# Reading an antibody interface on the TRIM33 bromodomain

A hydrophobic isoleucine stands out among the glutamates of a loop in the bromodomain of human E3 ubiquitin-protein ligase TRIM33. The binder, an antibody Fv, covers this loop with its heavy chain (HC) and the preceding helix with its light chain (LC). All structures and binding effects here are model predictions, and experiments might show otherwise.

Target sequence: GLSPVDQRKCERLLLYLYCHELSIEFQEPVPASIPNYYKIIKKPMDLSTVKKKLQKKHSQHYQIPDDFVADVRLIFKNCERFNEMMKVVQVYADTQEINLKADSEVAQAGKAVALYFEDKLTEI

Starting design: VH: QVQLVQSGAEVKKPGSSVKVSCKASGGSFSLSTISWVRQAPGQGLEYLGYIATARGTTNYNEKFKGRVTITADKSTSTAYMELSSLRSEDTAVYYCARRDYTDDSGGGSFAVWGQGTMVTVSS VL: DVVMTQSPLSLPVTLGQPASISCRSSQSIFEEELKLAINWFQQRPGQSPRRLIYKASNRDSGVPDRFSGSGSGTDFTLKISRVEAEDVGVYYCMQNLFGKYTFGQGTKLEIK

Co-folded model of the target and the binder:
């Protein structure tokens, strides 16, 4: 598991992320009802899953801080990847026009929270 | 200005279900969070859950997980809260509340509230 | 489970005098960051709640400057510098921590 110091740093970073105003869309797993999400994103991640993996009893409990950081970065990489792939799909499918606008705003939120995370990571 | 208008009062029998609607006007519904809070007569506020409207992600108070379902319909800008297996202690005013990503208030939940929907459970 | 404890539960105040409402979180860790999660609400008689303060000390839009929030660690305070008749109602603190929303039990403010 993580050292006590590293455990507390990861928990503090997670709290900063949850308290960021734009993080709400990343706090829970993306619903299976979102078209094509789980076809495009093979390694889903969200803040609630990160929170669970920080618990010592979890079977995939983080052993080093870098694994926590990688999972957080994966949240935002997934957001970026899904948004880029849905732009391609939208060109060929008229029925998803409304979803493209909402996904673009979520993608901007993900970019903002990612930059915030990287800034906070350097402070700790 | 963002406004939230809820459906009207309901009288229900124990064991049944109720579905309360919350229609948003103003602002962007497609990137917001609709939360549900209830208040029994003479009592304090109790959180039920939320839906983030962009992707439909939900969060539920564990006390109500299994009985509460929160959904949203972007085409009508309406969120719904359904509570099943009603009991007399579910008698309360049910409020919806909203926060948008673009809200200048800066990250606080529950910035805008609906007028409340009284649900009375009696036999 | 986190408990938010408000004090006092009943607060009679003379018009024009200050009022102070305390809220304590039972959360035992993240104390330096808890202020990010603290909100205050006002509920006037017969009305829906209204947010007053977010992140412990930031006034919401349209909230009079006689309302202020402060606090650190697990202890937070809502102050009204000069109570007006329209301030009658119930005040709630709320903590939003890791997606778990917990309200205090409320403080009923009344004019003596």
């Amino acid at each position: 598991g993580l050292s006590p110091v590293d455990q507390r740093k990861c928990e503090r970073l997670l709290l900063y992320l949850y308290c960021h105003e734009l993080s709400i869309e990343f706090q829970e797993p993306v619903p299976a009802s979102i078209p094509n999400y789980y076809k495009i994103i093979k390694k889903p991640m969200d803040l609630s899953t990160v929170k669970k993996k920080l618990q010592k009893k979890h079977s995939q409990h983080y052993q080093i801080p870098d694994d926590f950081v990688a999972d957080v970065r994966l949240i935002f990489k997934n957001c970026e990847r899904f948004n880029e792939m849905m732009k391609v799909v939208q060109v060929y499918a008229d029925t998803q026009e409304i979803n493209l606008k909402a996904d673009s705003e979520v993608a901007q939120a993900g970019k903002a929270v990612a930059l915030y995370f990287e800034d906070k990571l350097t402070e700790i | 200005q963002v406004q939230l208008v809820q459906s009207g009062a309901e009288v229900k029998k124990p064991g049944s279900s109720v579905k309360v609607s919350c229609k948003a006007s103003g602002g962007s519904f497609s990137l917001s969070t609709i939360s549900w809070v209830r208040q029994a007569p003479g009592q304090g506020l109790e959180y039920l859950g939320y839906i983030a409207t962009a992707r439909g992600t939900t969060n539920y108070n564990e006390k109500f997980k299994g009985r509460v379902t929160i959904t949203a319909d972007k085409s009508t800008s309406t969120a719904y809260m359904e509570l099943s297996s009603l009991r007399s202690e579910d008698t309360a005013v049910y409020y919806c509340a909203r926060r948008d990503y673009t809200d200048d208030s800066g990250g606080g939940s529950f910035a805008v509230w609906g007028q409340g929907t009284m649900v009375t459970v009696s036999s | 489970d986190v408990v938010m404890t408000q004090s006092p539960l009943s607060l009679p105040v003379t018009l024009g005098q200050p009022a102070s409402i305390s809220c304590r979180s039972s959360q035992s860790i993240f104390e330096e960051e808890l202020k990010l999660a603290i909100n205050w609400f006002q509920q006037r008689p017969g009305q829906s709640p209204r947010r007053l303060i977010y992140k412990a000390s930031n006034r919401d839009s349209g909230v009079p400057d006689r309302f202020s929030g402060s606090g650190s660690g697990t202890d937070f305070t809502l102050k009204i510098s000069r109570v007006e008749a329209e301030d009658v109602g119930v005040y709630y603190c709320m903590q939003n921590l890791f997606g778990k929303y917990t309200f205090g039990q409320g403080t009923k403010l009344e004019i003596k």

Numbering is sequential along each chain and follows no antibody scheme. Each round modifies the best design so far.

## The acidic loop and its flanks

Round 1. Gain, loss or no change from HC T33Y, Y50L and Y101Q with LC E32M?

Prediction: Loss. HC positions 33 and 50, in CDR-H1 and CDR-H2, still rest against target I24, but HC Q101 has no stable contact. Uncharged LC M32 cannot keep the salt bridge to target R12. No single replacement can be blamed, and the starting design stays.

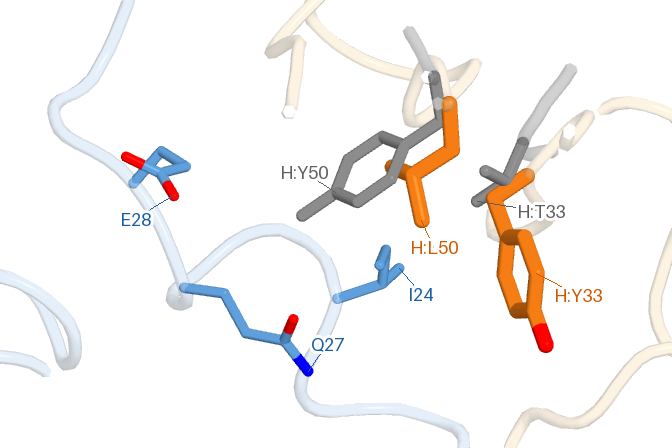
HC Y50L and T33Y near target I24, Q27 and E28, with old side chains gray, new ones orange and target residues blue. These views use one predicted model apiece and draw its polar contacts as dashes; a bond that most other predictions lack is treated as absent in the text.

Round 2. Tighter or looser binding after HC A54G, T57S and D103L?

Prediction: Slightly tighter. In CDR-H2, HC G54 keeps the backbone hydrogen bond to target E25, and HC position 57 shifts from target P31 to E28. In CDR-H3, an aspartate that grazed target E21 becomes a leucine lying against target L22, Q108 and A109. Trading an acid for a hydrophobic group plausibly helps beside this acidic loop. All three replacements carry forward.

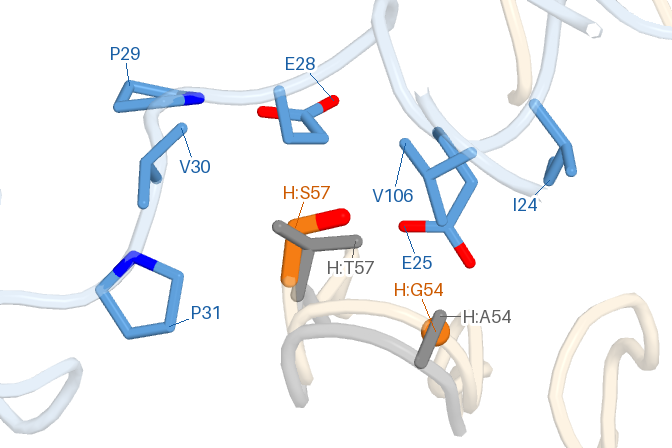
HC T57S and A54G beside target E25, E28 and P31.

Round 3. In the computational model, do HC S57H, T58H and G108R tighten or loosen the complex?

Prediction: They loosen it. HC H57 hydrogen-bonds to the backbone of target I24 and touches more of the loop, while HC H58 and R108 find no lasting partner. Nearby, HC R55 loses target F26 and a hydrogen bond to the target E25 backbone. The set is dropped.

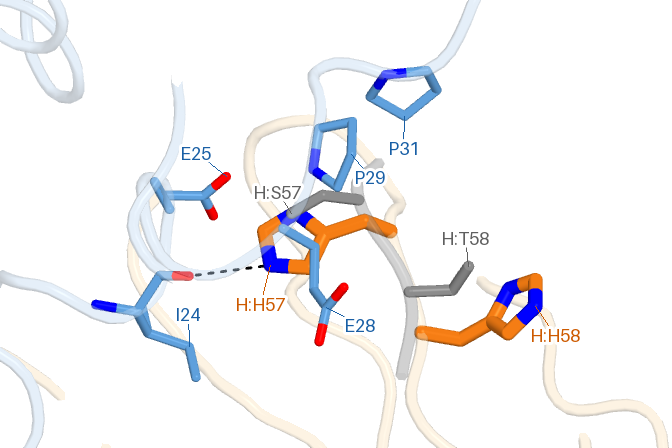
HC S57H and T58H near target I24, E25, E28 and P31.

Round 4. Is HC L31Y with LC F98M and G99W expected to be affinity-enhancing or affinity-reducing?

Prediction: Expected to be strongly reducing. Beforehand, HC L31 meets target E105 and V106, and LC F98 in CDR-L3 nestles among target L14, L15, Y18 and K51. The variant cannot be placed reliably on the target, so disrupted packing is only a guess. Nothing is kept.

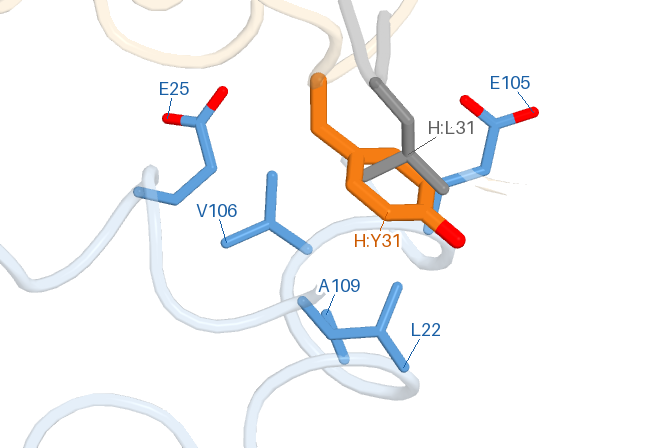
HC L31Y with target E105, V106 and A109.

## The helix edge and the heavy-chain loops

Round 5. How would you characterise the impact of LC I29K on the bound state?

Prediction: The bound state is stabilised. This CDR-L1 isoleucine has no stable contact, whereas lysine forms a salt bridge with E11 on the target helix. That pairing probably explains the gain, even though LC E32 loses its bridge to target R12. The lysine carries forward.

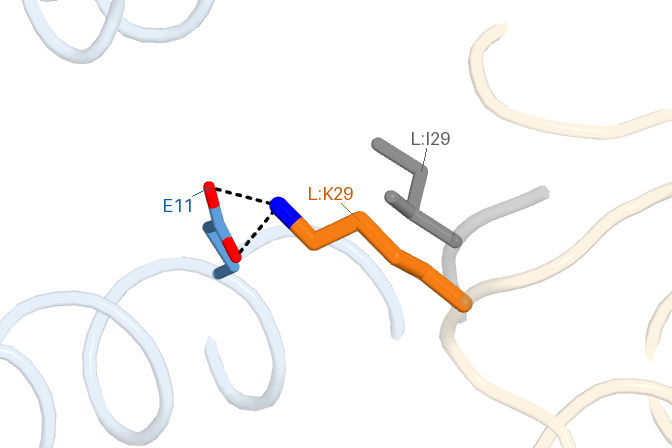
LC I29K beside target E11.

Round 6. Gain, loss or no change from HC S28T, Y101S and S105G?

Prediction: Essentially no change. Shrinking HC Y101 removes its packing against target E21, L22 and I24, while HC T28 and G105 only brush the surface. New contacts elsewhere, including a backbone hydrogen bond from HC G108 to target E21, may compensate. The set is not adopted.

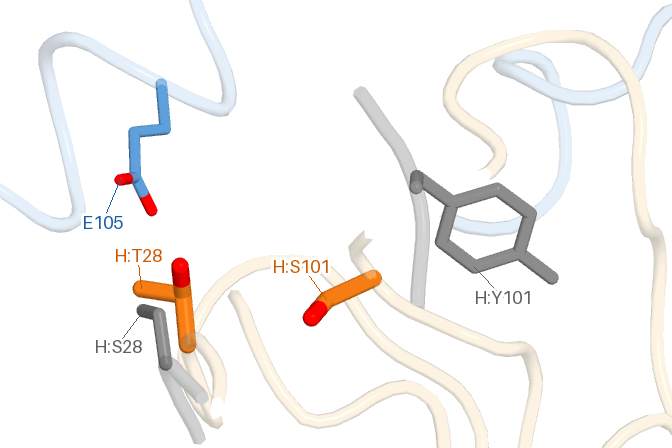
HC Y101S and S28T with target E105, the old binder laid onto the new pose.

Round 7. Tighter or looser binding after HC S28T, T33A and Y101S with LC D60S?

Prediction: Slightly tighter. HC A33 still meets target I24 despite its smaller size, HC S101 again gives up the tyrosine's packing, and neither HC T28 nor LC S60 in CDR-L2 engages the target. The contacts do not explain the gain. All four replacements carry forward.

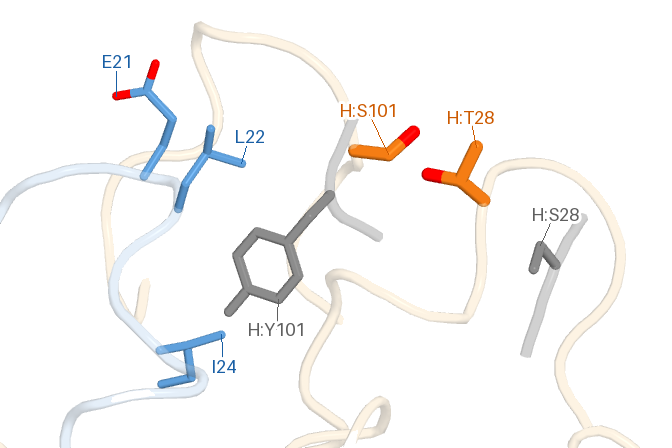
HC Y101S and S28T with target E21, L22 and I24.

## Around CDR-H2

Round 8. In the computational model, do HC Y50H, R55L and G56I with LC E33L tighten or loosen the complex?

Prediction: They loosen it. HC H50 lacks the tyrosine's hydrogen bond to target Q27. HC L55 loses the salt bridge to target E25 and contact with target F26 and V30, while LC L33 loses the bridge to target R12. HC I56 reaches target I34, but that apparently cannot offset the lost polar pairings. The set is discarded.

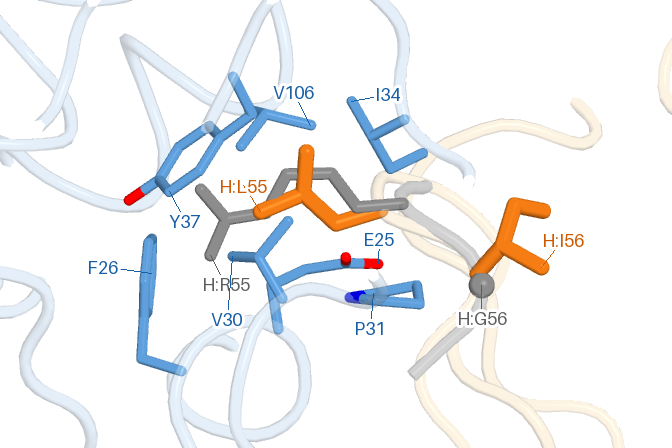
HC R55L and G56I among target E25, F26, V30 and I34.

Round 9. Is HC Y50K expected to be affinity-enhancing or affinity-reducing?

Prediction: Expected to be reducing. Lysine preserves both the packing against target I24 and the hydrogen bond to target Q27, so its own contacts do not explain the loss. HC R55 also sheds some contacts with target E25 and F26. Tyrosine's broad, rigid ring may fit better than a flexible charged chain, and it stays.

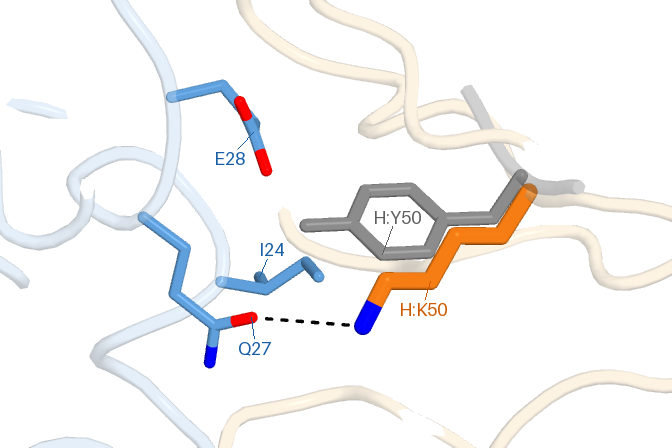
HC Y50K near target I24, Q27 and E28.

Round 10. How would you characterise the impact of HC G54A on the bound state?

Prediction: The bound state is about unaltered. The restored methyl touches target E25, and the backbone hydrogen bond survives. HC R55 loses the same contacts as in round 9, perhaps balanced here by reaching target F82 and by a backbone bond from HC T53 to target E25. Glycine stays.

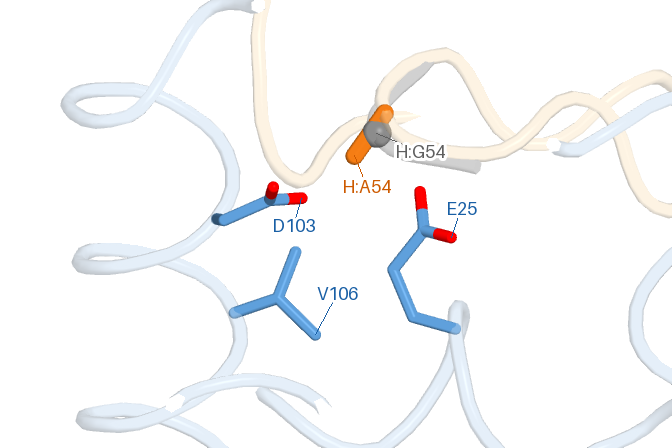
HC G54A near target E25, D103 and V106.

Round 11. Gain, loss or no change from HC Y50L and R55V with LC F30K and L97E?

Prediction: Loss. The HC replacements remove the hydrogen bond to target Q27 and the salt bridge to target E25. LC F30 and L97 both cover target L15, whereas their charged successors make no stable contact, as might be expected on a hydrophobic patch. None is retained.

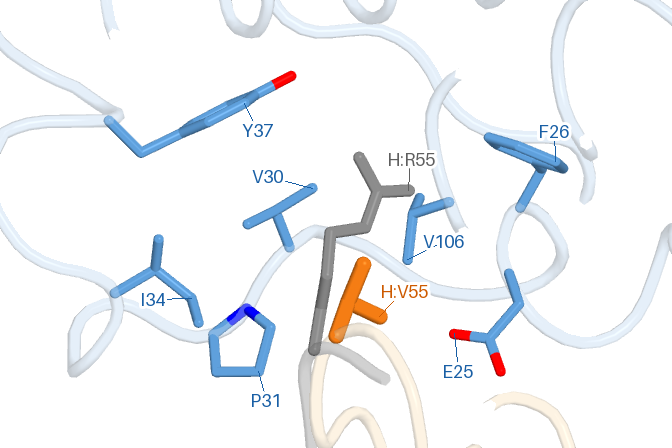
HC R55V among target E25, F26, V30 and V106.

Round 12. Tighter or looser binding after HC Y50Q, R55K and G107Y with LC E33L?

Prediction: Much looser. HC Q50 only skims target I24 and Q27. HC K55 keeps the positive charge but not the salt bridge to target E25, suggesting that arginine's shape matters. LC L33 loses target Y16 and the bridge to target R12. Although HC Y107 gains contact with target C19, the set is dropped.

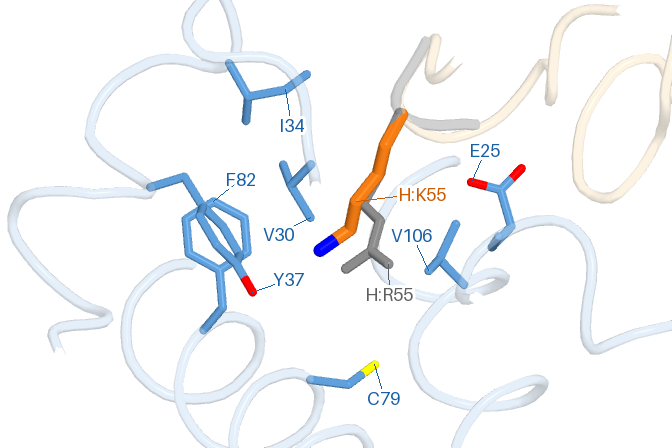
HC R55K among target E25, V30, I34 and V106.

## Across the loop and helix faces

Round 13. In the computational model, do HC A33V, G54A and S57T with LC K29I tighten or loosen the complex?

Prediction: They loosen it. HC V33 still meets target I24, but HC A54 and R55 lose their backbone bonds to target E25, and HC T57 moves from target E28 to P31. LC I29 exchanges the bridge to target E11 for a backbone bond to target R8. Round 5 suggests that this reversal contributes. Nothing carries forward.

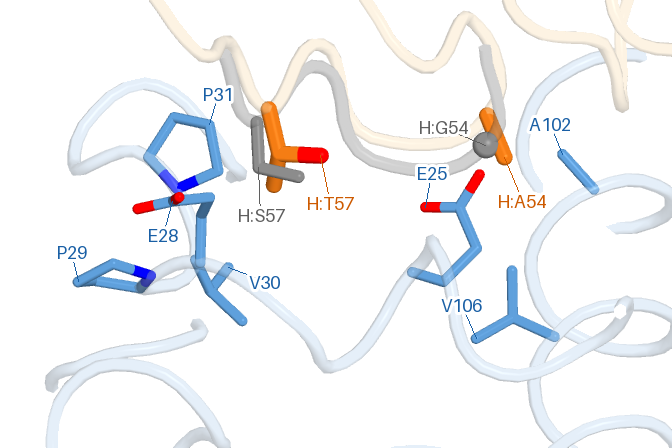
HC S57T and G54A beside target E25, E28 and P31.

Round 14. Is LC F30V expected to be affinity-enhancing or affinity-reducing?

Prediction: Expected to be neither. Valine lies against target E11 and L15 as phenylalanine does, so a smaller hydrophobic side chain seems sufficient here. The best design so far keeps phenylalanine.

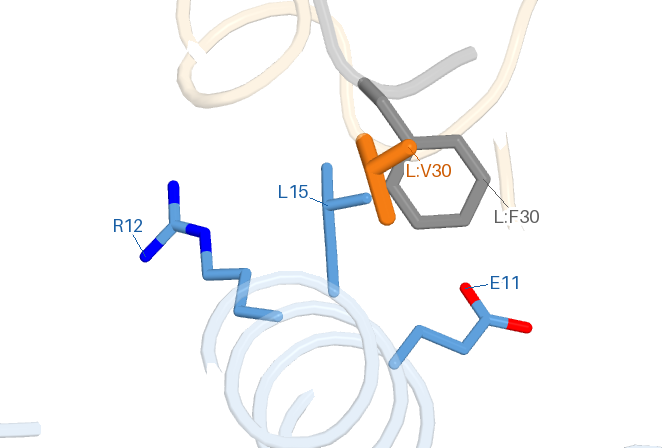
LC F30V near target E11, R12 and L15.

Round 15. How would you characterise the impact of HC R99S, S105T and S109P with LC E32D on the bound state?

Prediction: The bound state is much the same. HC S99 loses the arginine's hydrogen bond to the target E21 backbone, which therefore appears dispensable. The other positions have no stable contact before or after. The set is not adopted.

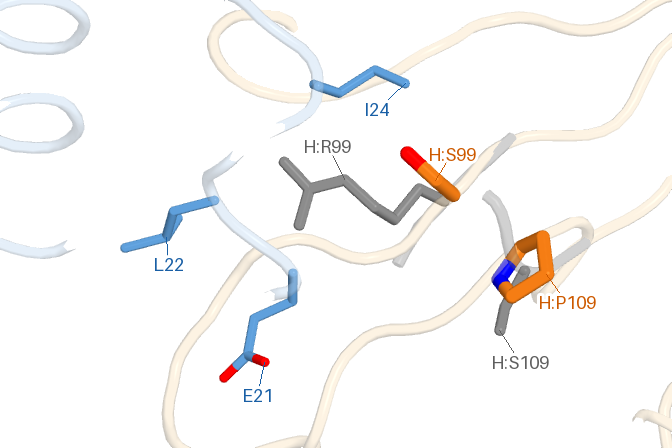
HC R99S and S109P near target E21, L22 and I24.

Round 16. Gain, loss or no change from HC L31S, A52K, R55W and T58K?

Prediction: A large loss. HC S31 hydrogen-bonds to target E105 but leaves target V106. HC K52 bonds to the target I24 backbone, while HC K58 merely grazes target E28. HC W55 spreads onto target I34, Y37 and F82 but forfeits the bridge to target E25, and HC Y50 loses target Q27. The added bulk may disturb CDR-H2's fit, and the set is discarded.

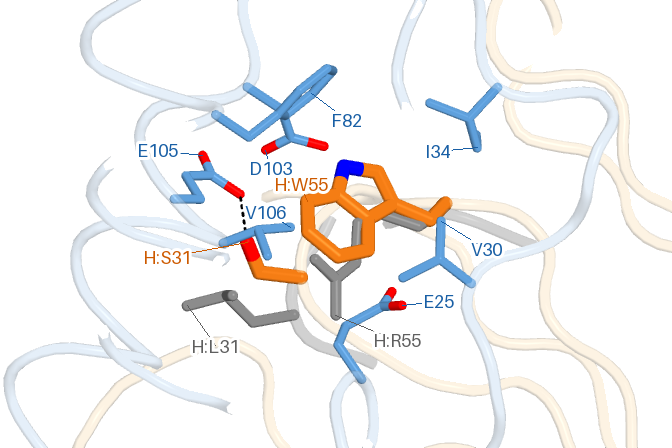
HC R55W and L31S among target E25, I34, F82, E105 and V106.

## The whole interface

The overall best design comes from round 7 and is predicted to bind far better than the start. It carries HC S28T, T33A, A54G, T57S, Y101S and D103L, with LC I29K and D60S.

Final design: VH: QVQLVQSGAEVKKPGSSVKVSCKASGGTFSLSAISWVRQAPGQGLEYLGYIATGRGSTNYNEKFKGRVTITADKSTSTAYMELSSLRSEDTAVYYCARRDSTLDSGGGSFAVWGQGTMVTVSS VL: DVVMTQSPLSLPVTLGQPASISCRSSQSKFEEELKLAINWFQQRPGQSPRRLIYKASNRSSGVPDRFSGSGSGTDFTLKISRVEAEDVGVYYCMQNLFGKYTFGQGTKLEIK

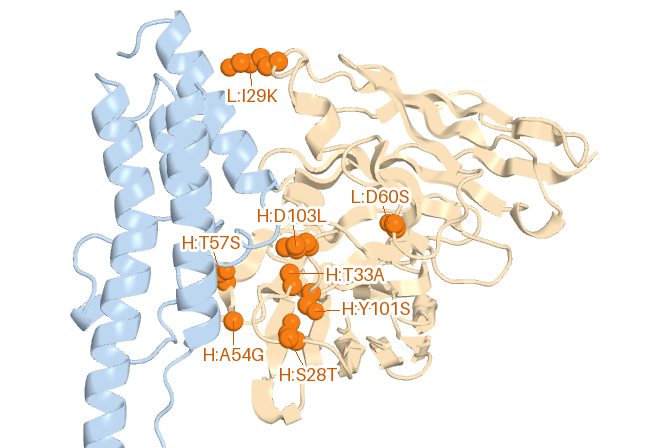
The final complex, with the target pale blue, the binder pale orange and side chains that differ from the start as orange spheres.

On the acidic loop, the predictions favor tyrosine at HC 50, against target I24 and Q27, and arginine at HC 55, pairing with target E25 while lying along target F26, V30 and V106. The arginine is only ever replaced alongside other residues, so its case is less direct. Small side chains suit HC 33, 54 and 57, and leucine appears to suit HC 103.

On the helix, they favor complementary charges: lysine at LC 29 for target E11 and, less certainly, glutamate at LC 33 for target R12. Hydrophobic residues at LC 30, 97 and 98 cover target L15, with valine sufficient at LC 30. The modelled results argue against putting charges on that patch, crowding CDR-H2 with bulky residues, or giving up the salt bridges of HC R55 and LC E33 for extra packing.